The surface this binder covers on the BRCT domain of Schizosaccharomyces pombe cell fusion protein cfr1 is mostly loop, together with the end of a helix. It offers nonpolar side chains, exposed backbone and some positive charge.

Target sequence: LRMIDLTGIQVCVGNMVPNEMEALQKCIERIHARPIQTSVRIDTTHFICSSTGGPEYEKAKAANIPILGLDYLLKCESEGRLVNVSGFYI

Starting minibinder, 71 residues: MPSEEDQRIIRIIEIIIRILRMMARELRRAYREYLEQNEEEDEEAFILYMQIRNIIRQMILFLRDLERRLQ

Co-folded model of the target and the binder:
Amino acid sequence: LRMIDLTGIQVCVGNMVPNEMEALQKCIERIHARPIQTSVRIDTTHFICSSTGGPEYEKAKAANIPILGLDYLLKCESEGRLVNVSGFYI
Amino acid sequence: MPSEEDQRIIRIIEIIIRILRMMARELRRAYREYLEQNEEEDEEAFILYMQIRNIIRQMILFLRDLERRLQ
């Protein structure tokens, strides 16, 4: 598998609609990233949500964790690398 | 193939990225040492550490994207 840089991705999930949550889980599996977190931790690299709000969203915001939509990860997968987060912020 | 000028710029970018990675490692060591010296959980310290670390990560990702555009 060619996505070694992507294996360091550690997602914490926020408010997610069900079909995007399913797509997120499948994307995480395809890129061999670490299991999805429900709480922001020291090793969280990205916060993925369908909409803003909630205590973990506020924590991610305060911690300067990029807050992004699912499309960010799909783009990283498509290109095989971590891409610029510009244009993917929620 | 990048031009000679682009190759020099790429080498400078790689040096900067190496420095940023060293800074991130030293920040992490300092934070771990702080945690070992403090008995109570300190959310302010955690958030500050994460803020700085994530700025460094964003800078590295920007520089890698610039490097790719030059190749």
């Amino acid at each position: 598998l060619r996505m070694i840089d992507l294996t360091g991705i550690q997602v914490c999930v926020g408010n997610m609609v069900p079909n995007e949550m399913e797509a997120l889980q499948k994307c995480i599996e395809r890129i061999h990233a670490r299991p999805i977190q429900t709480s922001v931790r020291i090793d969280t690299t990205h916060f993925i949500c369908s909409s803003t709000g909630g205590p973990e969203y506020e924590k991610a915001k305060a911690a300067n964790i990029p807050i992004l939509g699912l499309d960010y990860l799909l783009k990283c997968e498509s290109e095989g690398r971590l891409v610029n987060v510009s244009g993917f912020y929620i | 193939m990048p031009s000679e000028e682009d190759q020099r710029i790429i080498r400078i970018i790689e040096i900067i990225i190496r420095i940023l990675r060293m800074m991130a490692r030293e920040l992490r060591r300092a934070y771990r040492e702080y945690l070992e010296q403090n008995e109570e959980e300190d959310e302010e310290a955690f958030i500050l550490y994460m803020q700085i670390r994530n700025i460094i990560r964003q800078m590295i990702l920007f520089l890698r994207d610039l490097e790719r555009r030059l190749q």

Every structure and binding outcome here comes from computation, and none has been measured. The binder meets the target mainly through its second helix. Each design mutates the best one so far, the incumbent, and is compared with it.

The first design changes binder Q to N at position 58 and R to Y at position 68. Q58 hydrogen-bonds to the backbone of target N64, and R68 rests against the similarly charged target R81. The short version for this pair: likely no change in binding. Y68 keeps the R81 contact, while the shorter N58 only grazes target N64 and P66. The starting design remains the incumbent.

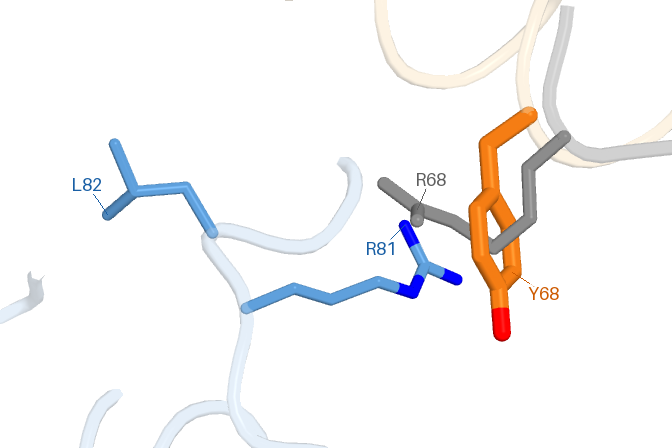
R to Y at position 68 near target R81 and L82, with the old side chain gray, the new one orange and target residues blue. In every panel, a dashed line is a polar contact in that particular model; the text follows the consensus of the predictions, so the two can differ.

Next come M to L at position 50 and R to K at position 57. M50 nestles among target I42, A63 and I65, while R57 brushes target T44 and T45. This variant is predicted to bind far worse. It cannot be placed reliably on the target, so no contacts show which mutation is responsible.

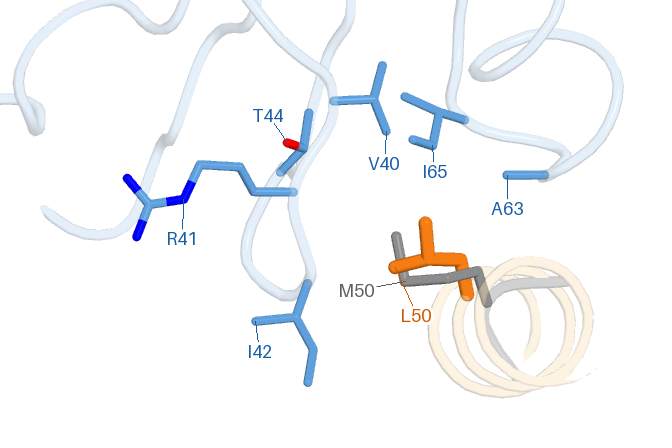
M to L at position 50, with target I42, A63 and I65.

M to A at position 50 trims the side chain touching target I42, A63 and I65 to a methyl group. This mutation should make binding far weaker. No dependable complex emerges, probably because alanine cannot span those nonpolar residues.

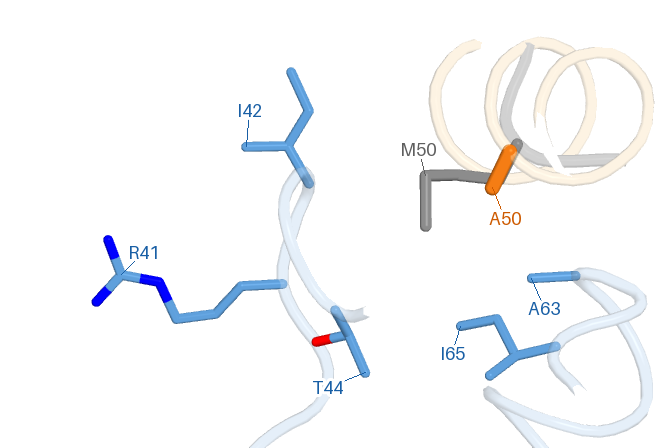
M to A at position 50, with target I42, A63 and I65.

M to L at position 50, in that same cluster, now accompanies F to Y at position 62, where the ring skims target N84. Predicted binding after these mutations is much weaker. The binder's placement is uncertain, though suspicion falls on the recurring leucine.

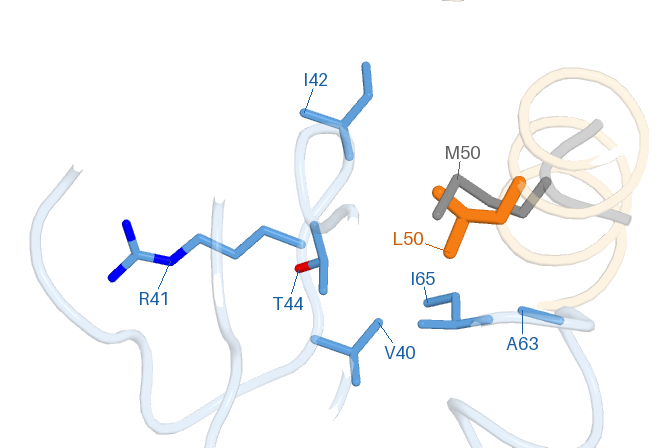
M to L at position 50 beside target I42, T44, A63 and I65.

Another design combines M to Q at position 50 with R to I at position 53. Both original residues engage target I42, with R53 hydrogen-bonding to its backbone and that of target T44. The thing to know is that the pair greatly weakens the modelled interaction. No trustworthy arrangement results. Making a nonpolar contact polar could be costly, as could removing a hydrogen-bond donor.

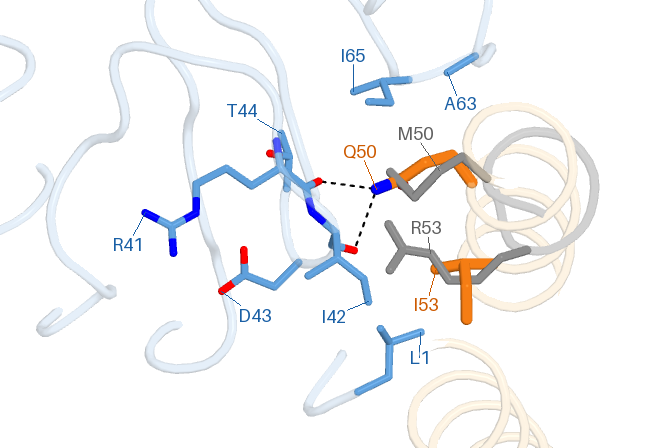
M to Q at position 50 and R to I at position 53, with target I42, T44, A63 and I65.

R to A at position 53 and R to I at position 57 replace the arginine bonded to the target's I42 and T44 backbone and the one lightly touching T44 and T45. In short, expect far worse binding. The complex is too uncertain to read, but alanine cannot supply arginine's hydrogen bonds, a plausible cause.

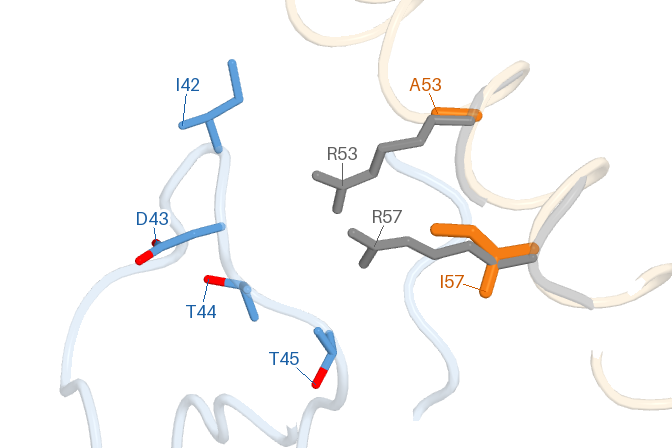
R to A at position 53 and R to I at position 57, laid onto the earlier design's pose, with target I42, D43, T44 and T45.

Farther along the helix are D to E at position 65 and R to Q at position 68. D65 grazes target R81 and N84, and R68 leans on R81. This variant is predicted to bind worse. Both new side chains make only glancing contact with R81, suggesting that any relief from charge repulsion fails to offset lost packing.

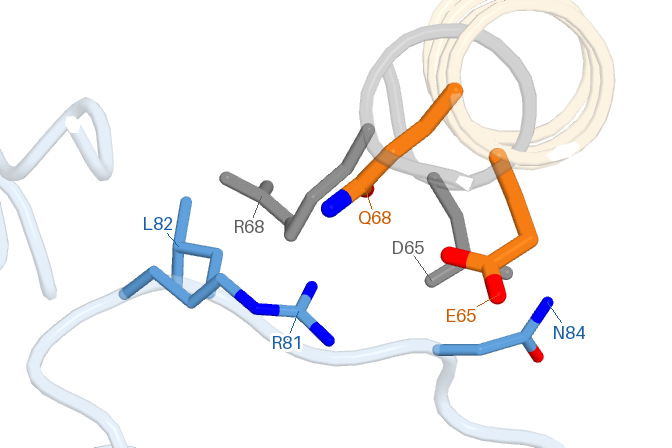
D to E at position 65 and R to Q at position 68, with target R81, L82 and N84.

Now consider I to W at position 47 with Q to F at position 51. I47 lies against target A62 and A63, while Q51 hydrogen-bonds to their backbone and contacts target N64. Adding these mutations should make binding much weaker. The binder finds no convincing position, perhaps because large rings fit poorly against this end of the target helix.

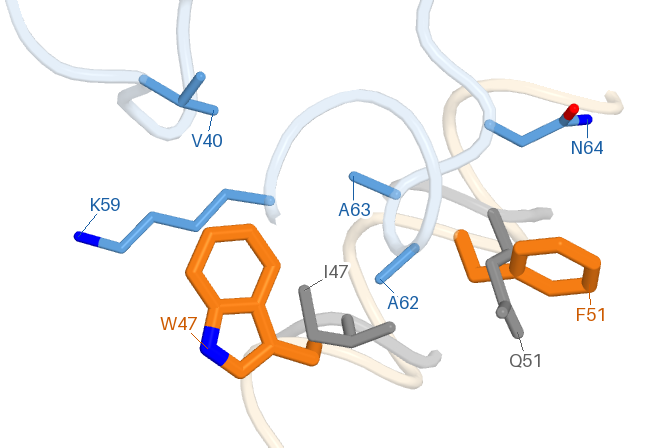
I to W at position 47 and Q to F at position 51, with target A62, A63 and N64.

R to Y at position 68, on its own, replaces the arginine lying against target R81. Computed binding after this mutation is stronger, and the design becomes the incumbent. Y68 holds the R81 contact, and binder D65 settles against target N84. Tyrosine plausibly removes repulsion while offering arginine a broad, flat face that glutamine lacks. The first design's N58 may have masked this benefit.

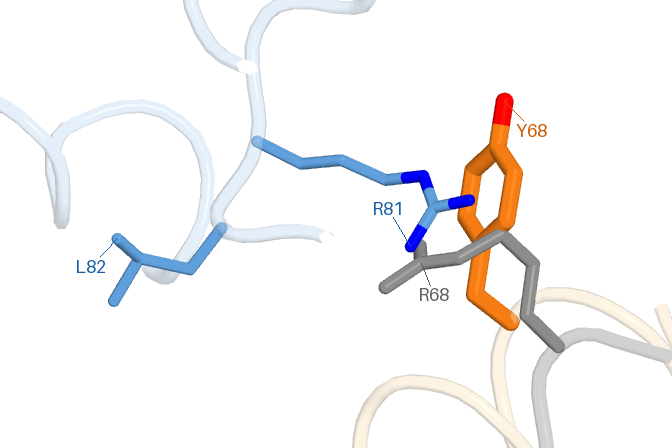
R to Y at position 68, with target R81 and L82.

With Y68 carried forward, M to L at position 50 alone alters the contact with target I42, A63 and I65. The main point is that it sharply weakens the predicted interaction. L50 reaches I42 and A63 but misses I65. Binder R57 gains contact with target T45, and binder D65 loses target N84. Leucine is also hydrophobic, so methionine's longer, unbranched shape seems to matter.

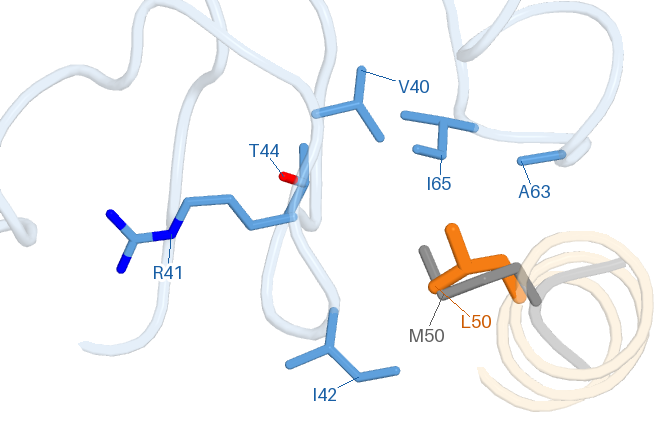
M to L at position 50, with target R41, I42, A63 and I65.

Q to S at position 58 shortens the side chain bonded to the backbone of target N64. The short version: likely no change in binding, and the incumbent stays. S58 makes no lasting contact, and binder N54 and D65 slip off target I65 and N84, respectively. The glutamine's hydrogen bond appears dispensable.

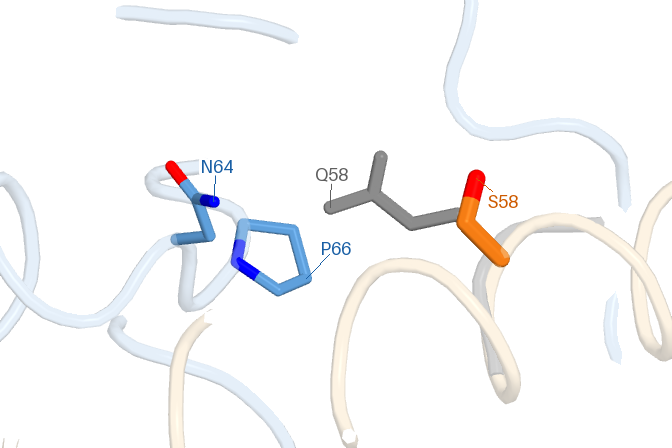
Q to S at position 58, with target N64 and P66.

I to V at position 55 takes a carbon from a residue that just reaches target N64. The variant is expected to bind about as well, and is not kept. V55 makes the same faint contact, consistent with a peripheral role, although binder N54 and D65 again lose target I65 and N84.

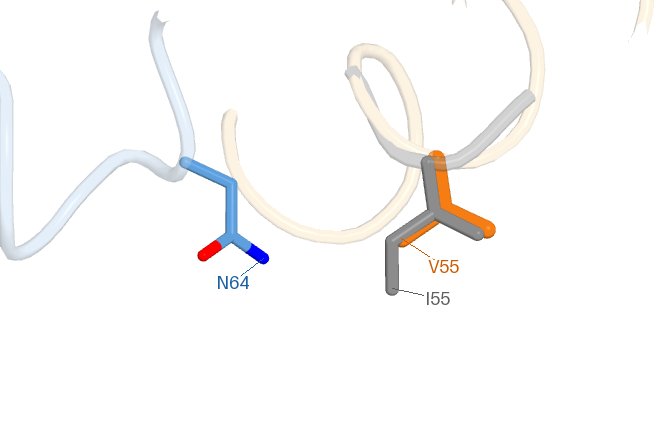
I to V at position 55, with target N64.

I to W at position 47 is next paired with R to Q at position 64. In the incumbent, I47 touches target A62, and binder R64 sits near the positive target R2. These mutations should make binding far weaker. No reliable placement is found. Tryptophan crowding would fit both designs containing W47, but neither isolates it.

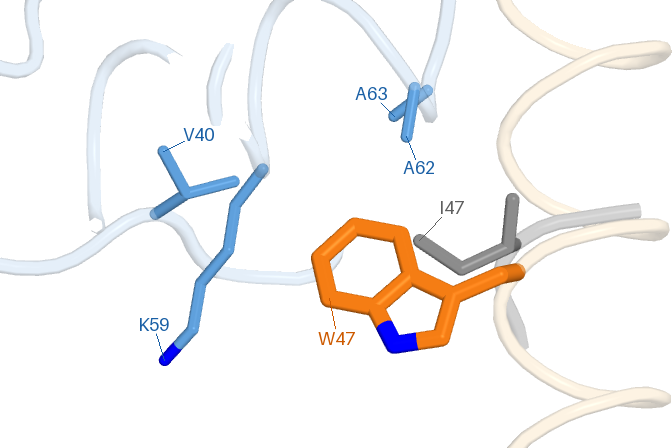
I to W at position 47, with target K59, A62 and A63.

M to Y at position 50 puts an aromatic ring where methionine meets target I42, A63 and I65. Modelled binding afterward is much weaker. The complex has no well-defined arrangement, possibly because a rigid ring cannot follow the space a flexible chain fills.

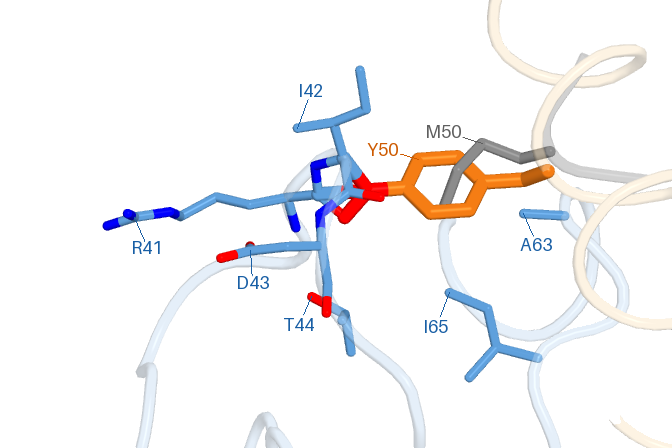
M to Y at position 50, with target I42, A63 and I65.

Q to L at position 58 and R to N at position 64 replace the glutamine bonded to target N64 and the arginine near target R2. The thing to know is that they strengthen the predicted interaction, so both join Y68 in the incumbent. L58 now rests on target P66, while the binder's new N64 has no persistent partner. Nonpolar contact with proline, reduced repulsion, or both could explain the gain.

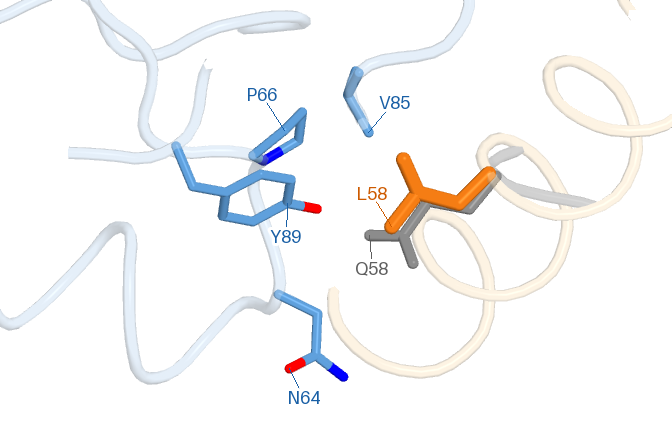
Q to L at position 58, with target N64, P66, V85 and Y89.

On this incumbent, M to L at position 50 again changes the residue spanning target I42, A63 and I65. In brief, binding is likely far worse, and methionine stays. L50 once more misses I65, and binder L58 and D65 lose target P66 and N84. Binder I47 gains target A63, and binder Q51 trades a hydrogen bond to target N64 for one to A63. A local misfit may shift the whole helix.

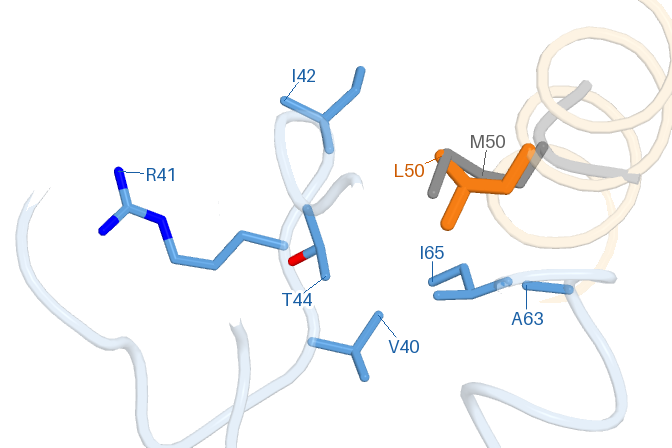
M to L at position 50 near target I42, A63 and I65.

Y to F at position 34 removes a hydroxyl from a residue in the binder's first helix that has no regular contact with the target. The variant is predicted to bind about as well, and is not kept. F34 also stays clear of the target, which probably explains the result.

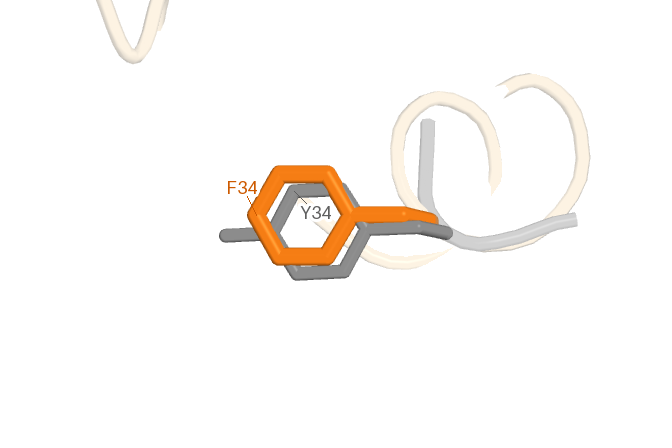
Y to F at position 34, with no target residue close enough to draw.

The best design overall carries Q to L at position 58, R to N at position 64 and R to Y at position 68. It is predicted to bind far better than the start, with a confidently modelled interface.

Final sequence: MPSEEDQRIIRIIEIIIRILRMMARELRRAYREYLEQNEEEDEEAFILYMQIRNIIRLMILFLNDLEYRLQ

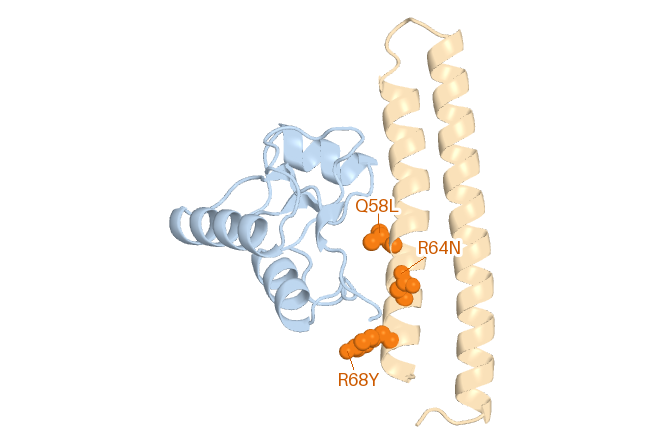
The final complex, with the target pale blue, the binder pale orange and side chains that differ from the start as orange spheres.

The predictions favor a flexible, nonpolar methionine at binder position 50, bridging target I42, A63 and I65. Around it, the binder's aromatic Y31, F46 and Y49 contact I42, and its polar Q51, R53 and N54 hydrogen-bond to target backbone, though none of these is tested alone. Farther along, the favored binder has leucines at 58 and 61 against target P66 and L82, a neutral residue at 64, D65 in a salt bridge with target R81, and an aromatic Y68 against that same arginine. Binder positions 34 and 55 tolerate the conservative mutations tried. The predictions argue against replacing M50, even with leucine, and against arginine at 68. Less certainly, since the evidence comes from paired mutations, they discourage removing R53 or placing bulky rings at 47 and 51.